Substitutions in a minibinder against a DAC domain-containing protein

The site on this DAC domain-containing protein from Pseudomonadota posed a mixed chemical problem. A binder had to cover aromatic and aliphatic side chains spread over strands, loops and helical surface, while accommodating the backbone polar groups and charged residues among them.

Target sequence: MQGLRELLYSVQSKAGPDFSGVGVLVCDEPENIPIYPLRPLSVPRAHTALDDYLAEISTLSSEFHDGFHVISTQGQLLKVAQYFSPPIVSSATIDYRRRFGGRYLAALFGSALSPVSMAGIASHGFGIALFRDGIEVHFEDTA

Starting sequence of the 76-residue minibinder: DSFAEIYIKGEEILQFLEKNGVDVKPLAIFLEDLFEDRKVSKKQYNEQLELVKKHGTPEQYEFFANLKDDIKDFFQ

Predicted starting complex, target first:
Amino acid sequence: MQGLRELLYSVQSKAGPDFSGVGVLVCDEPENIPIYPLRPLSVPRAHTALDDYLAEISTLSSEFHDGFHVISTQGQLLKVAQYFSPPIVSSATIDYRRRFGGRYLAALFGSALSPVSMAGIASHGFGIALFRDGIEVHFEDTA
Amino acid sequence: DSFAEIYIKGEEILQFLEKNGVDVKPLAIFLEDLFEDRKVSKKQYNEQLELVKKHGTPEQYEFFANLKDDIKDFFQ
Repeated sequence: MQGLRELLYSVQSKAGPDFSGVGVLVCDEPENIPIYPLRPLSVPRAHTALDDYLAEISTLSSEFHDGFHVISTQGQLLKVAQYFSPPIVSSATIDYRRRFGGRYLAALFGSALSPVSMAGIASHGFGIALFRDGIEVHFEDTA
Repeated sequence: DSFAEIYIKGEEILQFLEKNGVDVKPLAIFLEDLFEDRKVSKKQYNEQLELVKKHGTPEQYEFFANLKDDIKDFFQ
């Protein structure tokens, strides 16, 4: 939880005013979760710092700002810009009064998948949320 | 319909089509544009409506057809 939260906070901070949003899945088995590349070249590039790279690609001008990135439990970037299509979790608690987007729901439902250790999002105008086992386990308003 | 309900039903359609062997990548792109960018083209919408007509259930097609009014402000 702490590592992913700190990563998302750093990404949001470093992306600055052009920050669109970011979704991250912590998963060692990306072949065993329902993800699809959104772009033909949705592959990680060589990078020196993960938070710097994710901040660069999380801006409105980046073709990779959509979808989810996958990191290993060791912090390695395995996938970028994946459409994430998890099974709907009918038992999940959803507060329909909150303003959230598709990343929120995908992360909530996807965190129930056994290969997903944790899911997290940060979005402009929303904040940071973390999810585990189909439950929102952290939220902070960063607006 | 709330945004959450539209998301859930749209994803259920996508997963149904994929399970039946349909190439759902264009639909995934449409839904990503709809949910994250809140802007889609009428061309994208009509192409995915046709896909759902060909391969979905009548109920799924009716949902997708009625979606046009729910998202009319998102068309480019």

All structures and binding effects described here were computed predictions, and none was measured.

In the starting model, the binder's first helix placed F3, A4, Y7 and I8 against a largely nonpolar target surface that included I88, Y96, F100, G101, L105 and F109. Further along, binder E11, L14, Q15 and E18 met target Y83, S85, P86 and Y36. On the second helix, binder A28 and E32 lay against target Y83, and binder E36 formed a salt bridge with target R103. Each trial modified the best design so far, initially this one, and was compared with it.

Trial 1. The variant carrying E11->V and A28->Y was predicted to keep about the same affinity. Binder E11 had rested against target Y83 and hydrogen-bonded to it and to S85, whereas valine made a nonpolar contact with target I88. On the second helix, tyrosine kept the alanine's contact with target Y83 and also reached L38 and G67. The binder shifted, bringing its I8 against target L105 but drawing its Y7 away from target A106 and F109. New packing may have offset the lost interactions. Neither substitution was retained.

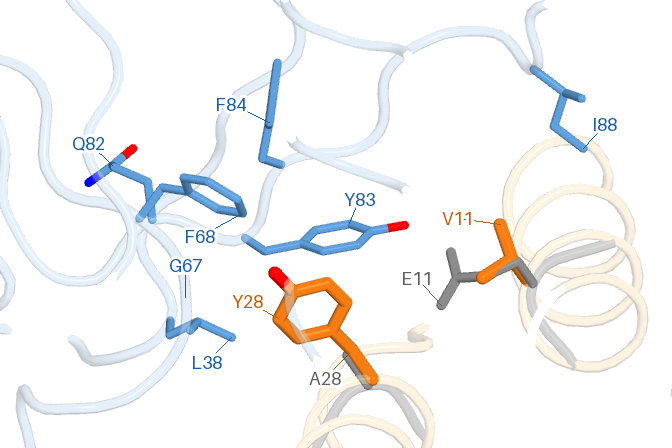
A28->Y and E11->V near target L38, G67, Y83 and I88, with the old binder laid onto the new pose, old side chains in gray, new ones in orange and target residues in blue. The close-ups each come from a single predicted structure, whose polar contacts are dashed; the description keeps to bonds found in a majority of the models.

Trial 2. The E18->L variant was predicted to bind far less tightly than the best design so far. Binder E18, on the first helix, had both contacted and hydrogen-bonded to target Y36. Leucine cannot form that bond, so a polar partner may have been needed there. The variant could not be placed reliably on the target, which left this explanation uncertain, and E18 was kept.

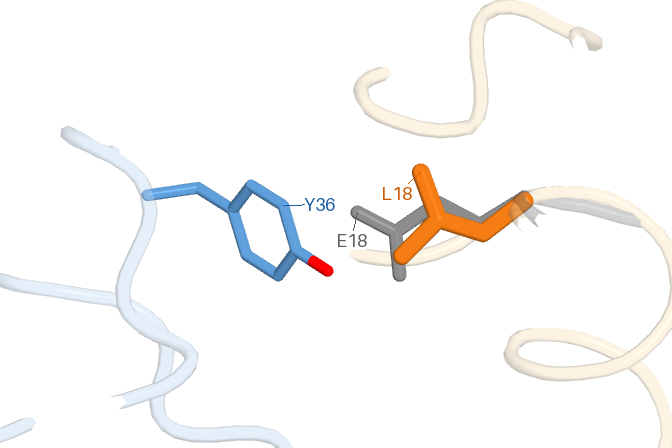
E18->L beside target Y36, with the variant laid onto the earlier design's pose.

Trial 3. E11->Q was computed to be roughly neutral for binding. Glutamine preserved the glutamate's hydrogen bonds to target Y83 and S85, lay against both, and added a bond to the backbone of target F84. Its amide has nearly the shape of a carboxylate but can donate hydrogen bonds as well as accept them. Elsewhere, binder L31 gained contact with target Y83, and binder I8 lost contact with target F109. These changes brought no clear advantage, and the starting design remained the reference.

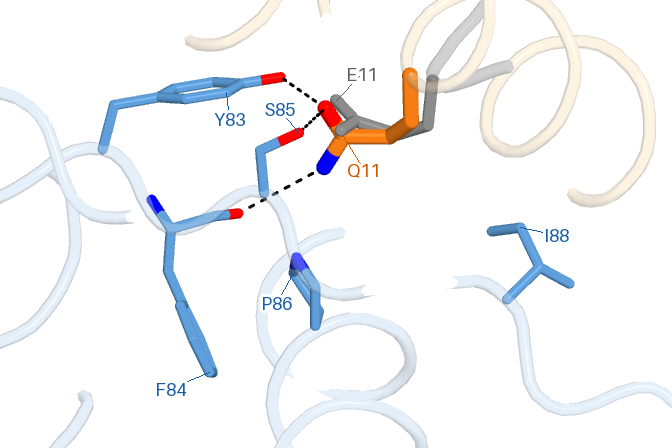
E11->Q among target Y83, F84, S85, P86 and I88.

Trial 4. Modeling suggested that E11->M together with I29->Y greatly loosened binding. Methionine removed the group that had hydrogen-bonded to target Y83 and S85, while tyrosine put a large ring on the second helix where binder I29 had only grazed target L38. No dependable arrangement of the complex emerged, so the new contacts were unknown. Because those hydrogen bonds had also been lost in trial 1 without a net penalty, their loss was not an established cause. Both substitutions were discarded.

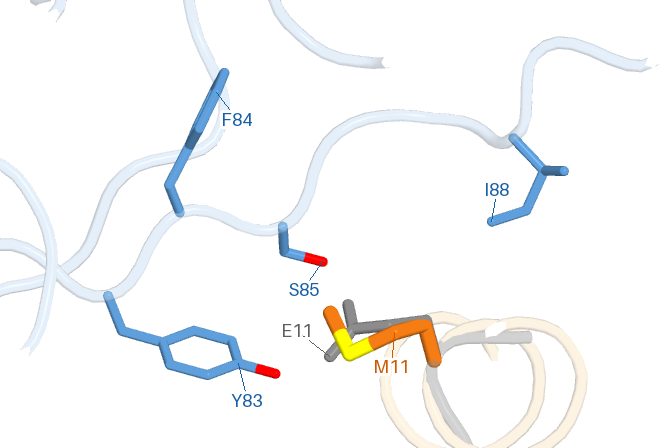
E11->M with target Y83, F84, S85 and I88.

Trial 5. L14->F appeared to improve predicted binding to the target. Leucine at this first-helix position had touched only target Y83, whereas phenylalanine reached target Y36, Y83 and S85. A broad, flat ring is well suited to a surface lined with tyrosines, and the wider coverage probably accounted for the gain. Binder L31 also settled against target Y83 and binder I8 left target F109, but both changes had occurred in trial 3 without net benefit. The F14 variant became the best design so far.

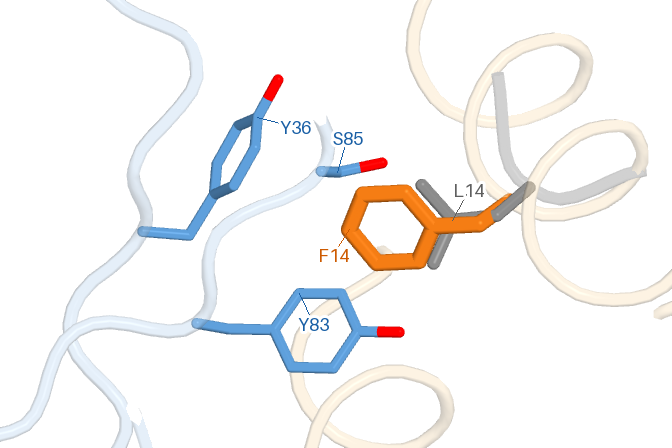
L14->F with target Y36, Y83 and S85.

Trial 6. The F14->Y substitution reduced computed affinity for the target. Tyrosine still lay against target Y83 and S85 but no longer against Y36. Binder E18 also lost its packing with target Y36, and new contacts of binder K25 with that residue and binder I8 with target F109 did not compensate. The added hydroxyl, which needs room and a polar partner, may have displaced the ring. Of the three residues examined at position 14, only phenylalanine reached target Y36, and it was retained.

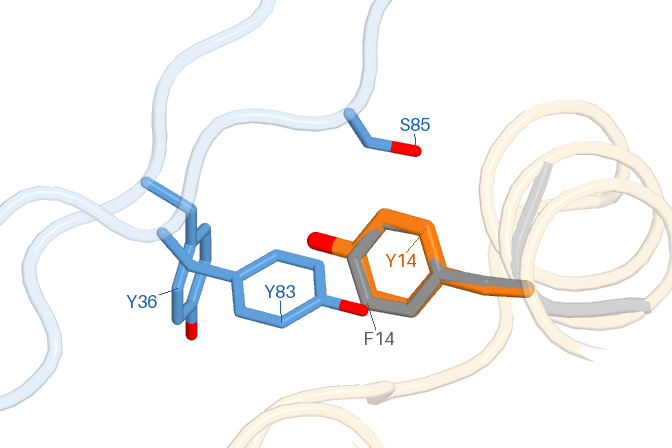
F14->Y with target Y36, Y83 and S85.

Trial 7. The variant carrying E11->V and L31->G was predicted to lose much of its affinity. Binder E11 and L31 had contacted target Y83 from the first and second helices, with E11 also hydrogen-bonding to target Y83 and S85. Valine cannot supply those bonds, and glycine both removes a side chain and tends to destabilize helices. Weakening both supports around target Y83 was a plausible cause, but the variant's position was too uncertain to inspect and the two effects were not separated. The pair was dropped.

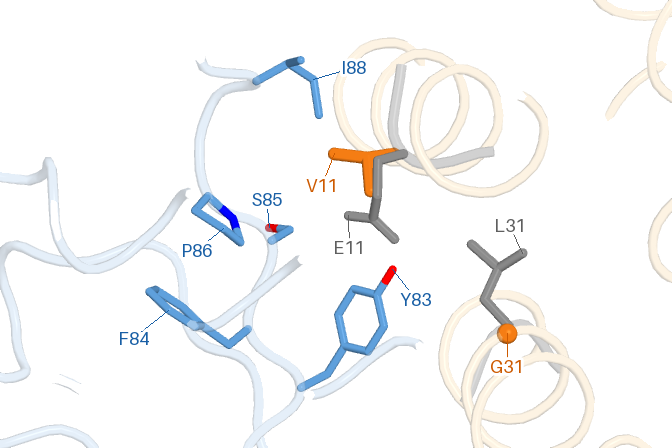
E11->V and L31->G near target Y83, F84, S85, P86 and I88.

Trial 8. The F35->K variant was expected to bind less tightly than the best design so far. Binder F35, on the second helix, had formed a backbone-to-backbone hydrogen bond with target G102. Lysine instead contacted target G102 and Y83 and hydrogen-bonded to the latter. However, neighboring binder E36 lost its bonds to the backbone of target G102 and R103 and approached the similarly charged target D66, while binder R38 came near target R39. Lost backbone bonds and charge repulsion probably outweighed the new contacts, and F35 stayed.

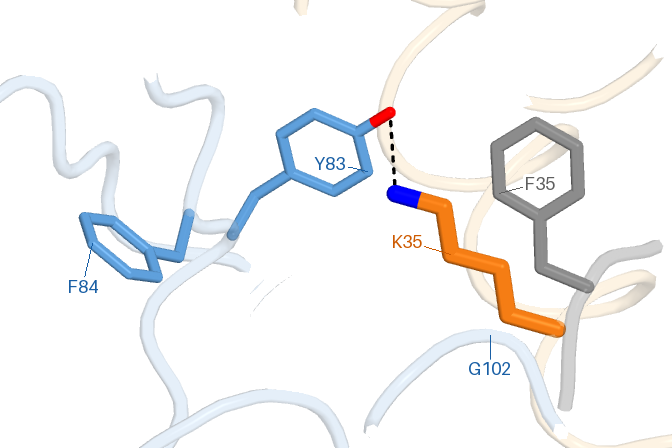
F35->K with target Y83, F84 and G102.

Trial 9. A4->V combined with E11->Q was predicted to be favorable for binding. In the F14 design, binder A4 had only brushed target Y96 and L105; the larger valine rested against the rings of target Y96 and F100. Glutamine again preserved the bonds to target Y83 and S85 and added one to the F84 backbone. Binder R38 also formed a salt bridge with target D66, and binder D37 no longer lay near that like charge. E11->Q had been neutral in trial 3, but that design lacked F14 and A4->V was never tried alone, so the gain could be assigned only to the pair. Both were carried forward with F14.

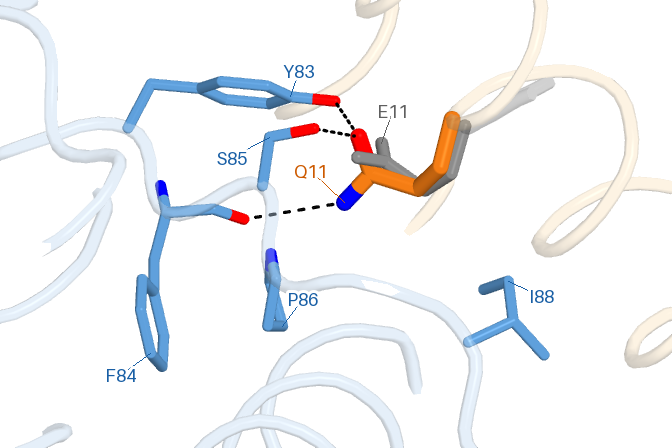
E11->Q alongside target Y83, F84, S85, P86 and I88.

Trial 10. The modeled complex suggested that D69->K did not appreciably change binding. This position lay on the binder's fourth helix, and neither aspartate nor lysine made a lasting contact with the target. The charge reversal was probably too remote to matter, and it was not adopted.

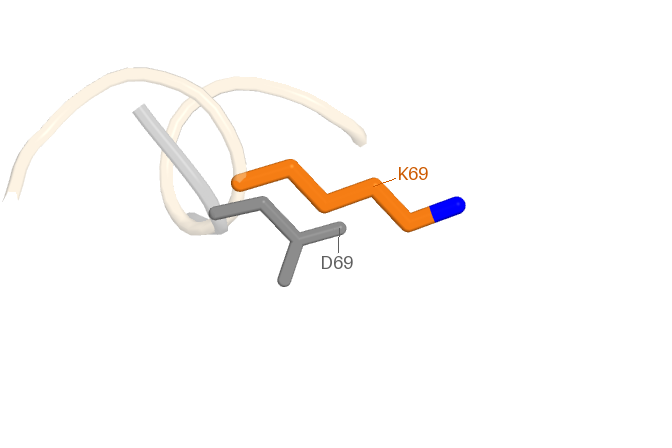
D69->K, with no target residue close enough to be drawn.

Trial 11. F3->W together with L31->R appeared to impair predicted binding severely. Binder F3 had fitted against target F100, G101, G102 and L105, but tryptophan held no persistent contact, perhaps because its larger ring did not fit this backbone-lined surface. Arginine kept the leucine's contact with target Y83 and added a hydrogen bond, although it introduced charge at a formerly nonpolar position. Binder Y7 lost its hold on target G102 and A106, and new contacts, including binder V4 with target I94, did not make up the deficit. Either substitution could have been responsible, and neither was kept.

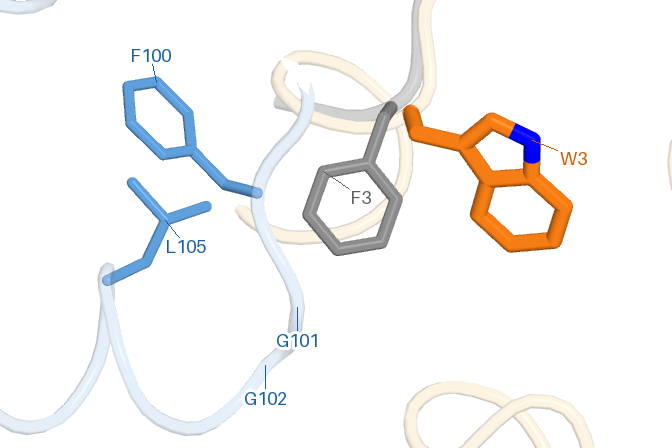
F3->W with target F100, G101, G102 and L105.

Trial 12. The F74->Y substitution was essentially neutral with respect to predicted affinity. Neither ring engaged the target steadily from this fourth-helix position, so the added hydroxyl presumably had nothing at the interface to help or disturb. The best design so far was unchanged.

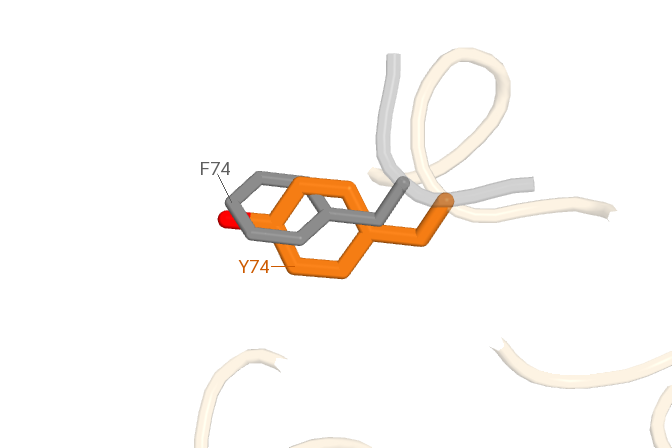
F74->Y, with no target residue near enough to appear.

Trial 13. The variant carrying I29->V and D69->K kept about the same computed affinity. Valine, like isoleucine, only skimmed target L38 and R39, and binder position 69 again stayed out of the interface. The salt bridge from binder R38 to target D66 disappeared without evident cost, suggesting that it contributed little. Neither substitution was carried forward.

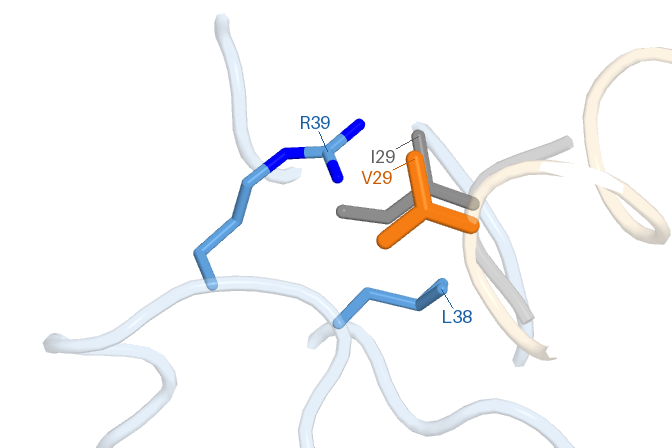
I29->V beside target L38 and R39.

Trial 14. The S41->T variant was predicted to bind about as tightly as the best design so far. The substitution added a methyl group in a binder loop, at a position with no consistent target contact before or after. Serine was retained.

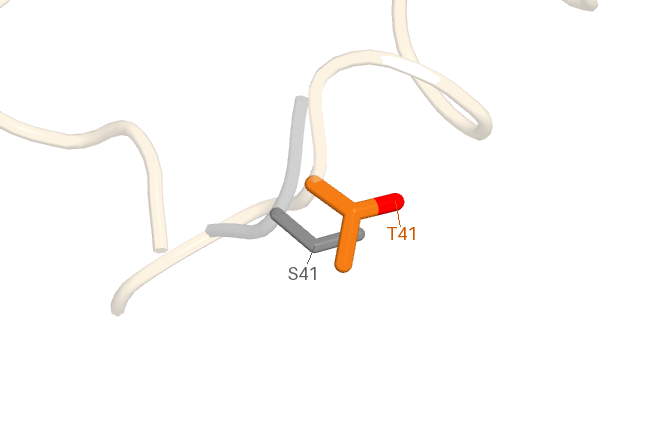
S41->T, with no target residue within drawing distance.

Trial 15. I29->V combined with S41->T was computed to be about neutral for binding. Binder position 29 remained at the fringe of target L38 and R39, and position 41 still lacked a steady partner. As in trial 13, binder R38 lost its salt bridge with target D66 to little apparent effect. The pair was not adopted.

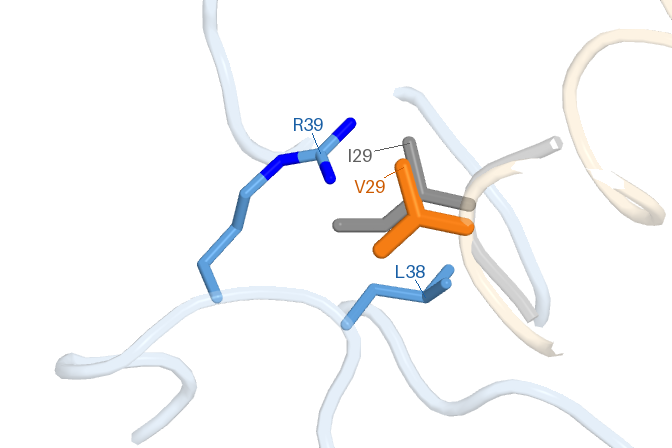
I29->V next to target L38 and R39.

Trial 16. The modeled complex suggested that F35->A greatly loosened binding. Alanine preserved the backbone hydrogen bond to target G102, so the contacts at this position did not explain the result. Binder Q11, however, lost its packing against target Y83 and S85 and its bond to the F84 backbone. Since lysine here had also disturbed other binder residues, the phenylalanine ring may have held the two binding helices in alignment. F35 was kept.

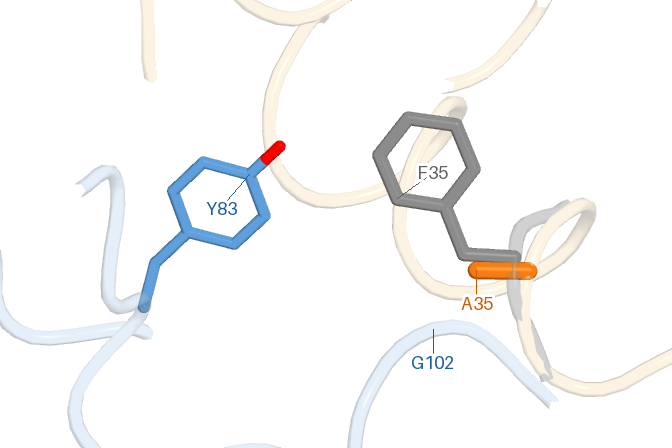
F35->A with target Y83 and G102.

The best design overall was that of trial 9, which carried A4->V, E11->Q and L14->F. It was predicted to bind far better than the starting design, and its interface was modeled with confidence.

Final sequence: DSFVEIYIKGQEIFQFLEKNGVDVKPLAIFLEDLFEDRKVSKKQYNEQLELVKKHGTPEQYEFFANLKDDIKDFFQ

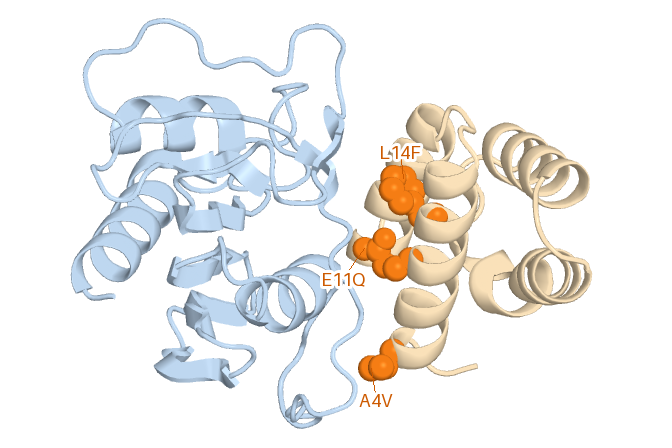
The whole final complex, with the target in pale blue, the binder in pale orange and the side chains that differ from the start as orange spheres.

The predictions favored a binder that surrounded target Y83 from two helices while covering the nonpolar surface around target F100 and L105. On the binder's first helix, this meant phenylalanine at position 14 to span target Y36, Y83 and S85, and valine at 4 against target Y96 and F100, paired with a hydrogen-bonding glutamine at 11. The aromatic binder residues F3 and Y7 covered target G102 and L105, binder Q15 bonded to target S85 and P86, and glutamate was preferred to leucine at binder position 18. On the second helix, the favored design kept leucine at 31 against target Y83, phenylalanine at 35 as a probable structural support, and glutamate at 36 for target G102 and R103.

The predictions disfavored tyrosine at binder position 14 and lysine or alanine at 35. They also disfavored E11->M with I29->Y, E11->V with L31->G, and F3->W with L31->R, although only as combinations. Valine at 29 and the substitutions at 41, 69 and 74, all at the margin of the interface or outside it, offered no predicted advantage.